# Changing a minibinder against 2',3'-cyclic-nucleotide 3'-phosphodiesterase

The target is 2',3'-cyclic-nucleotide 3'-phosphodiesterase from Coemansia.

Target sequence: MSKKYSLWLCPSQDSTAFSFISSIINQFAQSINSPQFSPHLTLFSPIRADTDKEALDQVVEYANKLREHEFTDLSVNIVDVGTGHRFHHCLFLEEMRGPLVDANSIACKHWAAASQSPYRPHVSLVYGEYDTEKLNSLQRQVRAMLPTDMAQVSFKTNKIYVVETSGACAQWYIAGHVTL

Starting binder sequence: MYWLTFRNRRGNEIGLPVSAAEARQAAGRRGLRVELEQSPLPPAQRERQRRALASGGRLPLDEFLRALRQ

Predicted complex (target, then binder):
């Protein structure tokens, strides 16, 4: 059966962004029993492949296309805190929807994916489903935890992680990464 | 977790998570860079992935590298 892979942009583990975002994720894991996961932004999903090698081969070709479009790195510029009612789009940092939209569009073309709704780049803080009143409360808590300068939760990277995400969060693993 | 980095013919830098045994096998080989660097995954997931790599769920390292370097 084919596996599902996702492309992640991740802050460097020694960065301020990693420290802030990890702290928030871990705090909610304790206080509301949300799953623990790494700070990341999903650039594109799903990629279907039977093996990690096949997934990596496909991503190498995608990275070549990004390079042809003059991408040498990718910036995740956080602008706000958002909420939603879907399990994996619940409480998150909103990205500005600039060049990452173009990079995602190239991915959609590369994998021939139908675009049913606009790509909304984000960094999840909580996975779950909560009513609006609870989400508003959590959103206020996040805003109180964030630094004044959003640059401190923003990051740049030239690595695209290839993550096997077929199963639940606890089963996710990294197949590899490709550097632009 | 150990990372093995190499370049393919088109100049792409590819990184693979590898076991300690695979890291030792790759150490000192031309064109291969081995680094001990934490995975971005949480500690429990890192440990699970490390154990899965150690149990040999992938092609032998040389065969896997040959396939990816083409």
């Amino acid at each position: 059966m084919s596996k599902k892979y996702s492309l992640w942009l991740c802050p460097s583990q020694d960065s301020t962004a990693f420290s802030f975002i990890s702290s928030i994720i871990n705090q909610f894991a304790q206080s509301i029993n949300s799953p623990q996961f790494s700070p990341h932004l999903t650039l594109f999903s799903p990629i279907r492949a039977d093996t990690d090698k096949e997934a990596l081969d496909q991503v190498v070709e995608y990275a070549n296309k990004l390079r042809e479009h003059e991408f040498t790195d990718l910036s995740v510029n956080i602008v706000d805190v958002g909420t939603g009612h879907r399990f994996h789009h619940c409480l998150f940092l909103e990205e500005m929807r600039g060049p990452l939209v173009d990079a995602n569009s190239i991915a959609c073309k590369h994998w021939a994916a139908a675009s049913q709704s606009p790509y909304r780049p984000h960094v999840s803080l909580v996975y779950g489903e909560y009513d609006t009143e609870k989400l508003n409360s959590l959103q206020r808590q996040v805003r109180a935890m964030l630094p004044t300068d959003m640059a401190q939760v923003s990051f740049k990277t030239n690595k695209i992680y290839v993550v096997e995400t077929s199963g639940a969060c606890a089963q996710w693993y990294i197949a590899g990464h490709v550097t632009l | 977790m150990y990372w093995l980095t190499f370049r393919n013919r088109r100049g792409n830098e590819i990184g693979l998570p590898v076991s300690a045994a695979e890291a030792r096998q790759a150490a000192g080989r031309r064109g291969l860079r081995v680094e001990l660097e934490q995975s971005p995954l949480p500690p429990a997931q890192r440990e699970r992935q490390r154990r899965a790599l150690a149990s040999g769920g992938r092609l032998p390292l040389d065969e896997f590298l040959r396939a990816l370097r083409q």

Every structure and effect on binding here is a prediction model's presumably sensible estimate, and none is measured.

## Step 1: L16Q/R48D

How does the binder fare with L16Q in its second strand and R48D in its second helix?

It ranks far lower than the start, which remains the running best. Binder R48 hydrogen-bonds to the backbone of target A170, Q171 and W172, whereas the shorter D48 keeps only the bond to Q171. Q16 puts a polar group where L16 grazes target L56 and A175. Either change could be responsible.

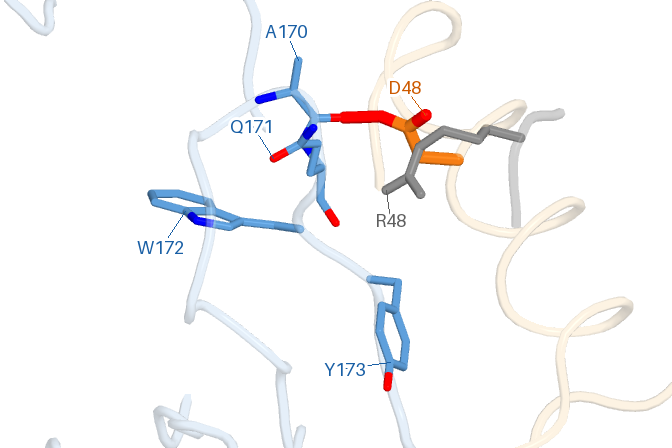
R48D is shown near target A170, Q171, W172 and Y173, with the old side chain gray, the new one orange and target residues blue. The close-ups each come from a single predicted structure, whose polar contacts are dashed; the text goes by what most predictions agree on, which may be fewer bonds.

## Step 2: L68A

What does L68A do in the binder's third helix?

The design scores about level with the running best, and the change is not kept. L68 rests against target K53 and L56, while alanine only brushes K53, so the leucine's packing appears dispensable.

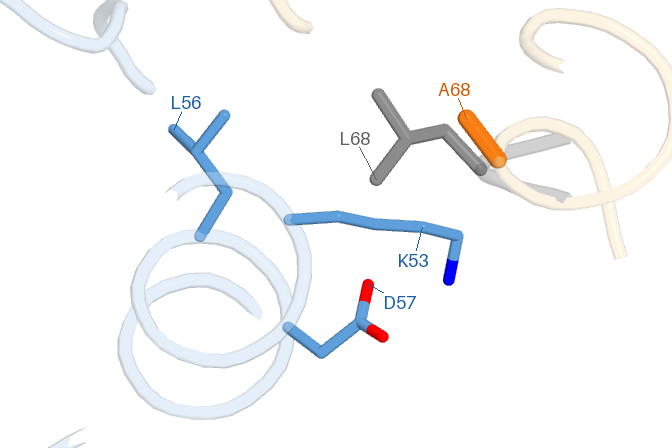
L68A is shown beside target K53, L56 and D57.

## Step 3: I14V/Q45E

What follows from I14V in the binder's second strand together with Q45E in its second helix?

The modelled interaction gets weaker, and both are dropped. The smaller V14 loses most of the contact with target V60. E45 lies against target F37, giving up the contact with A170 and the hydrogen bond to the C169 backbone, perhaps because glutamate lacks glutamine's donor group. The two effects cannot be separated.

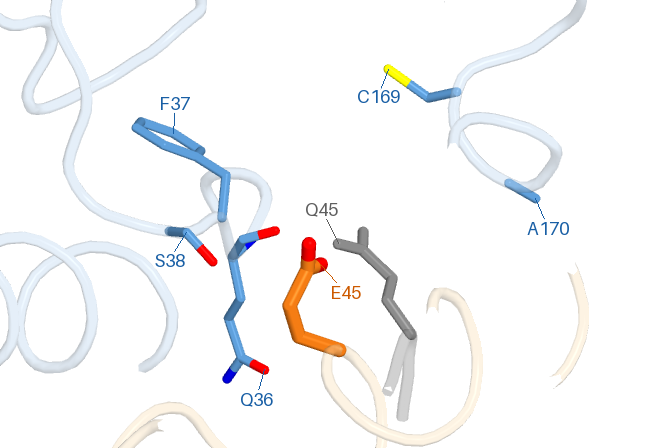
Q45E is shown with target Q36, F37, S38, C169 and A170.

## Step 4: S39H

Does S39H, in the loop before the binder's second helix, make a difference?

The ranking hardly moves, so serine stays. A backbone hydrogen bond to target Q13 gives way to a light touch. Elsewhere, binder R48 and A52 gain contact with target Y173 while contacts with target Y161 and A170 are lost, possibly an even trade.

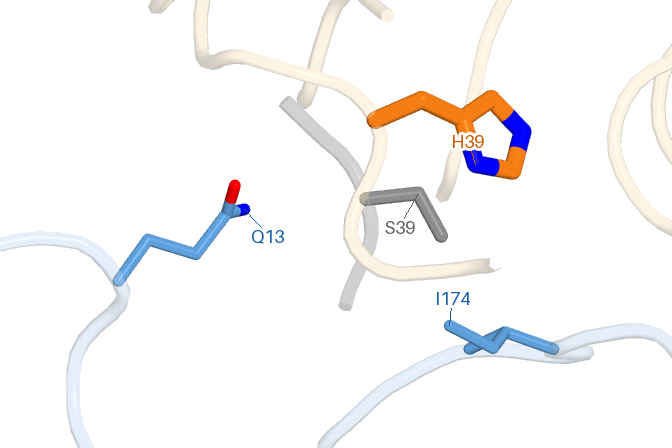
S39H is shown near target Q13 and I174.

## Step 5: Q49K

How does Q49K in the binder's second helix compare with the running best?

It underperforms in silico and is discarded. Q49 lies against target Y173 and I174 and hydrogen-bonds to the I174 backbone. Lysine keeps the Y173 contact and forms a salt bridge with target D52, which apparently does not repay the lost hold on I174.

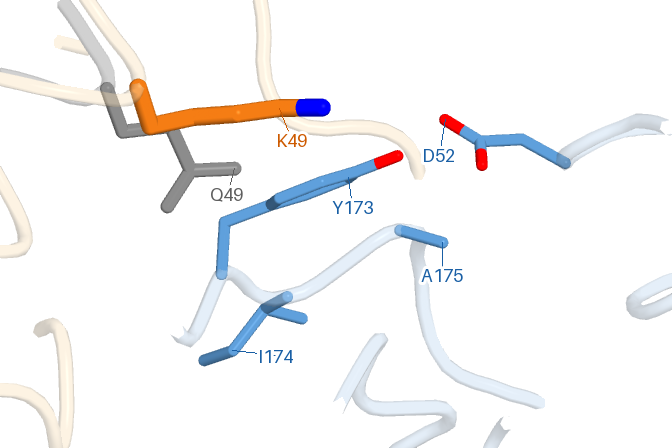
Q49K is shown with target D52, Y173, I174 and A175.

## Step 6: P40A

What happens with P40A, in the loop leading to the binder's second helix?

The modelled interaction gets stronger, making this the running best. P40 contacts target C10, Y161 and I174, with a backbone hydrogen bond to S38. A40 instead settles against target Q13 and F18 and takes over the backbone bond to Q13 from binder S39.

Nearby, binder A44 meets target A170, and binder R48 trades its bond to A170 for contact with target Y173. Proline's ring restricts the backbone, so removing it may let the loop and helix seat more comfortably.

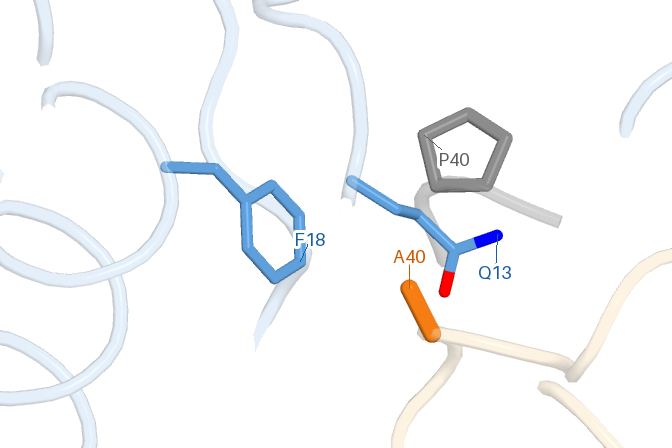
P40A is shown near target Q13 and F18, with the old binder laid onto the new pose.

## Step 7: R58I

What is the effect of R58I, in the loop before the binder's third helix?

It is computed to be unfavorable, and arginine stays. R58 has no lasting contact with the target, whereas isoleucine meets target D52 and A175. Binder L68 also leaves target K53 and L56, though step 2 suggests that this costs little. A likelier reason is that a hydrophobic group suits the acidic D52 less than a nearby positive charge does.

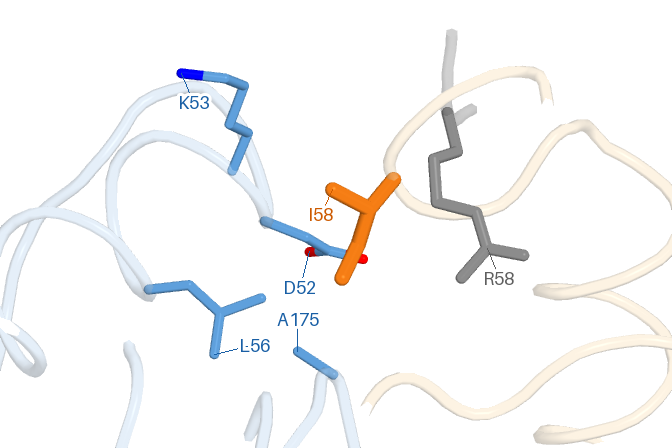
R58I is shown with target D52, K53, L56 and A175.

## Step 8: A40L

Where does A40L, a larger side chain in the binder's loop, leave the design?

It ranks about the same, and the running best keeps alanine. Leucine reaches target Y161 and I174 and restores the backbone bond to S38, but loses F18. Binder A44 and Q45 also lose their respective contacts with target A170 and Q36. The tie suggests that step 6 owes more to removing proline than to alanine's small size.

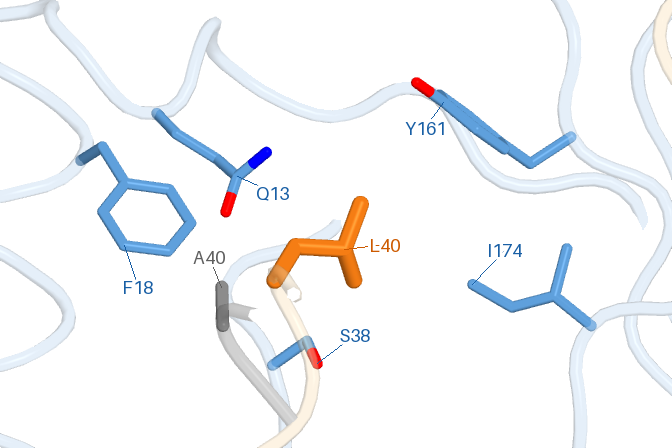
A40L is shown among target Q13, F18, S38, Y161 and I174.

## Step 9: G15L

How does the binder's second strand take G15L?

The variant scores below the running best and is set aside. Both residues pair backbone to backbone with target H177. Leucine adds packing against H177, but binder W3 loses contact with target Y161 and G176, so the added bulk may displace the tryptophan.

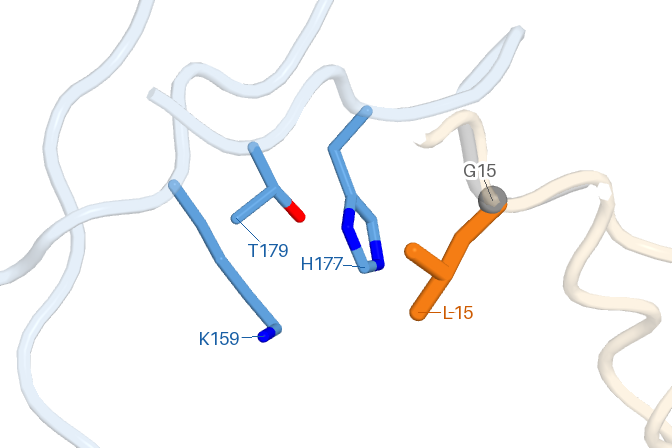
G15L is shown beside target K159, H177 and T179.

## Step 10: Q49K

What does Q49K do now that the binder carries A40?

The modelled interaction gets much weaker, so Q49 stays. Lysine loses the packing against target Y173 and I174 and the bond to the I174 backbone, this time with no salt bridge in return. Binder A40, A44 and Q45 lose contacts too, which suggests that Q49 helps position this whole region.

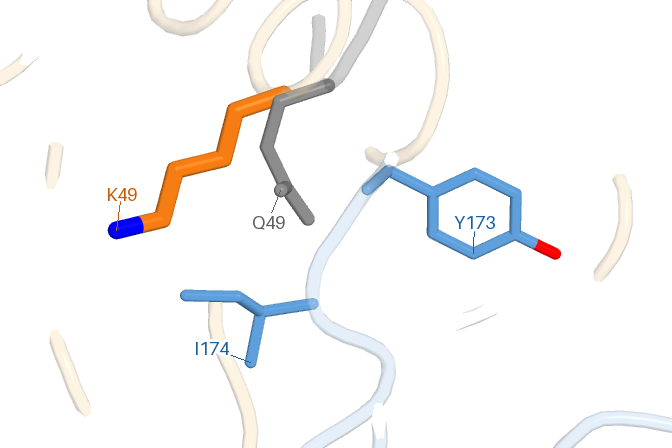
Q49K is shown next to target Y173 and I174.

## Step 11: N8D/L16G

What comes of N8D in the binder's first strand with L16G in its second?

The pair ranks far lower and is not kept. D8 loses asparagine's slight contact with target V60, and G16 no longer reaches target L56. Binder N12 loses its hydrogen bond to target N64, and binder P17 leaves target A175. Glycine may loosen the strand, and aspartate may be unwelcome near target E61, but neither change is tested alone.

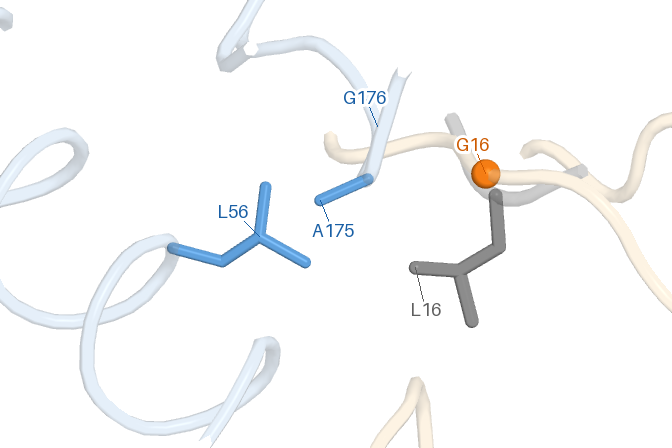
L16G is shown with target L56, A175 and G176.

## Step 12: G15A/G57E

How do G15A in the binder's second strand and G57E in the loop before its third helix perform together?

They outperform the running best in silico, and both are carried forward. A15 keeps the backbone bond to target H177 and rests its methyl group on that residue, without the loss of binder W3 contacts seen with leucine. E57 only skims target K3, although their opposite charges might help. Either change could account for the gain.

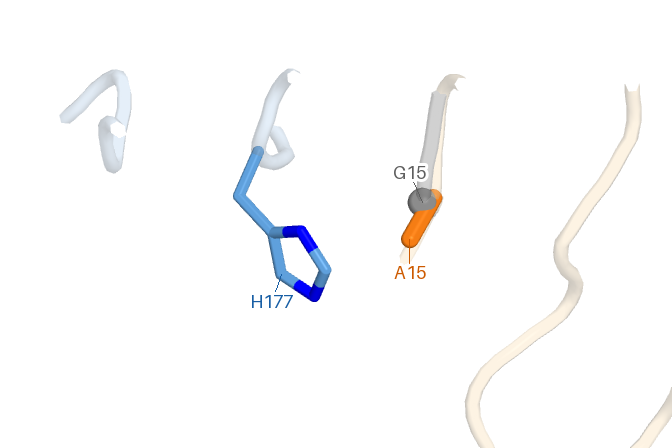
G15A is shown beside target H177.

## Step 13: A40F/A67E

What results from A40F in the binder's loop and A67E in its third helix?

The pair is computed to be roughly neutral and is not adopted. F40 spreads over target Q13, F18, S38, Y161 and I174, while binder A44 and Q45 lose packing against target A170 and C169, respectively. E67 contacts target K53, as alanine does, without a salt bridge. The broader contact at position 40 brings no evident gain in this pairing.

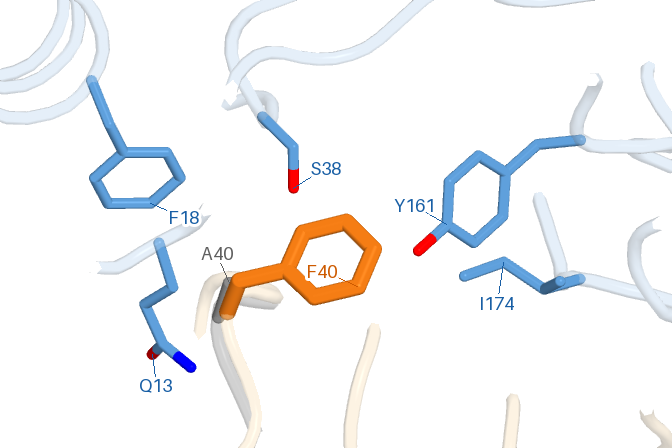
A40F is shown among target Q13, F18, S38, Y161 and I174.

## Step 14: A15G/F64L

What if A15G restores glycine to the binder's second strand while F64L alters its third helix?

This design ranks higher and becomes the running best. G15 keeps the backbone bond to target H177 but loses the methyl contact. L64 stays against target K53 and no longer meets D52 as phenylalanine does. Taking an aromatic ring away from that carboxylate may help, but the contacts do not settle which change matters.

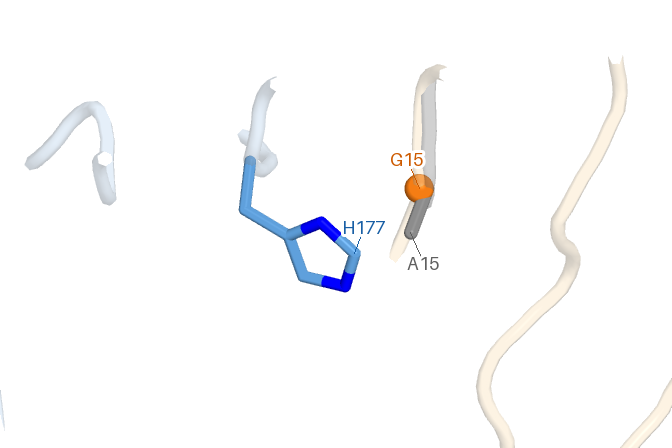
A15G is shown next to target H177.

## Step 15: A40L/R58I

How do the binder loop changes A40L and R58I behave in combination?

They score far below the running best and are dropped. L40 adds contacts with target Y161, I174 and S38, while I58 grazes target D52. Hydrogen bonds from binder E13 to target T179 and from binder Q45 to target Q36 are lost. The single changes make R58I the likelier cause, without explaining the size of the fall.

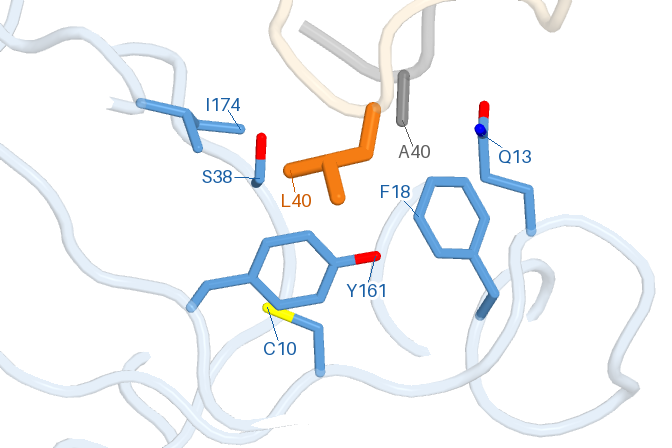
A40L is shown with target C10, Q13, F18, S38, Y161 and I174.

## Step 16: A21E/R58I

What happens when R58I comes with A21E in the binder's first helix?

The combination is computed to be strongly unfavorable, and the running best stands. Neither residue at position 21 holds a contact with the target. I58 lightly touches target D52 and I174, and binder L68 leaves target L56. These small shifts explain little, but every design with R58I ranks lower, hinting that arginine matters through its charge or the binder's own fold.

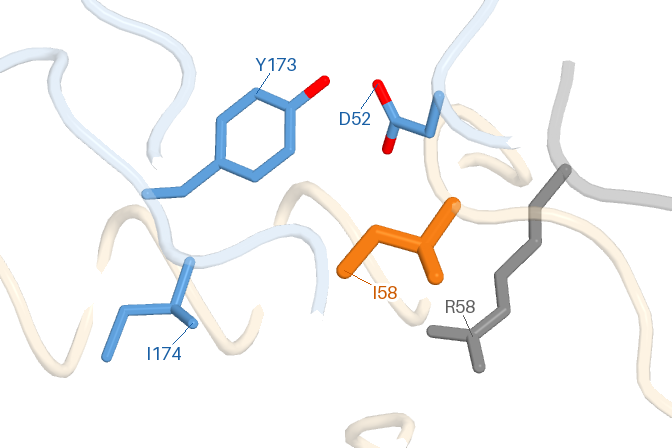
R58I is shown near target D52, Y173 and I174, with the old binder laid onto the new pose.

## Step 17: Q38P/A40L

Where does the design rank with Q38P and A40L in the same binder loop?

It is about level with the running best, and neither change is kept. P38 preserves the backbone hydrogen bond to target Q13, so glutamine's side chain seems unnecessary there. L40 again reaches target Y161 and I174, while binder Q45 loses its bond to target Q36 and its packing against C169.

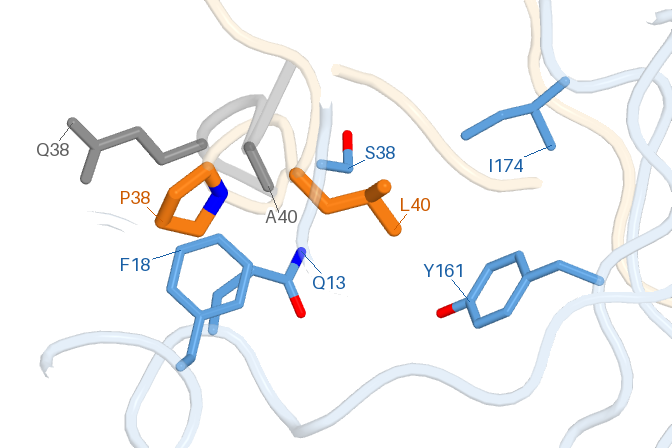
Q38P and A40L are shown with target Q13, F18, S38, Y161 and I174.

## Step 18: F6Y/A40L

How does F6Y in the binder's first strand fare alongside A40L?

The pair underperforms in silico and is rejected. L40 gains target Y161 and I174 but loses F18, and binder Q45 and L68 lose their respective contacts with target Q36 and L56. Position 6 forms no stable contact with the target in either form. Since A40L alone is neutral in step 8, tyrosine's hydroxyl may be disturbing the binder's own packing, though this is not tested separately.

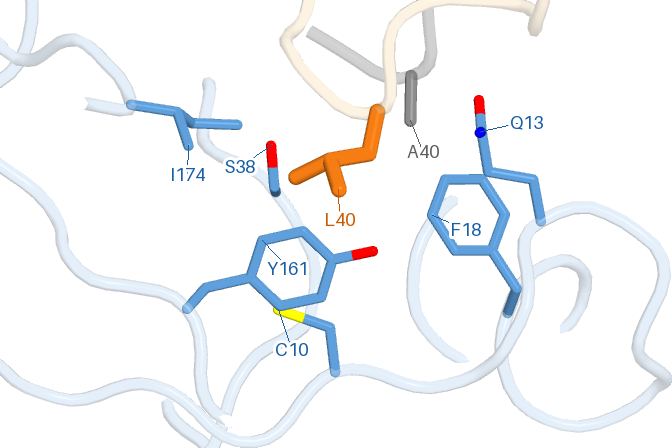
A40L is shown near target C10, Q13, F18, S38, Y161 and I174.

## The final design and what the target wants

The overall best is the design from step 14. It carries P40A/G57E/F64L, ranks far higher than the start and has a confidently predicted interface.

Final binder sequence: MYWLTFRNRRGNEIGLPVSAAEARQAAGRRGLRVELEQSALPPAQRERQRRALASGERLPLDELLRALRQ

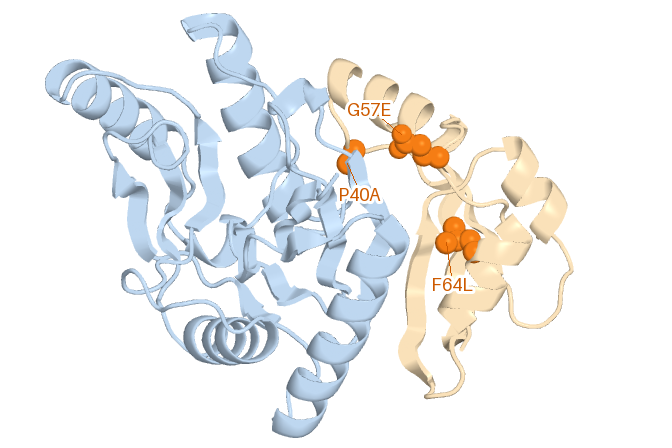
The whole final complex is shown with the target pale blue, the binder pale orange and the side chains that differ from the start as orange spheres.

The predictions favor a binder strand that pairs with the target's, with binder E13 and G15 bonding to the backbone of target T179 and H177. Hydrophobic side chains flank this pairing: binder W3 against target Y161, I174, G176 and H177, binder I14 against V60, and binder P17 against A175. Binder R10 adds a salt bridge to target E61, and binder N12 a hydrogen bond to target N64.

In the binder's second helix, they favor long hydrogen-bond donors, Q45, R48 and Q49, reaching the target backbone from C169 to I174. The evidence is clearest for Q49. Elsewhere in the binder, they favor glycine or alanine at 15, arginine at 58, and alanine at 40, where larger hydrophobic residues bring no clear gain. E57 and L64 belong to the best design, though neither is tested alone.

The predictions count against proline at binder position 40, leucine at 15, lysine at 49 and isoleucine at 58. Less certainly, because these come only in pairs, they disfavor acidic residues at 45 and 48 and the loss of leucine at 16.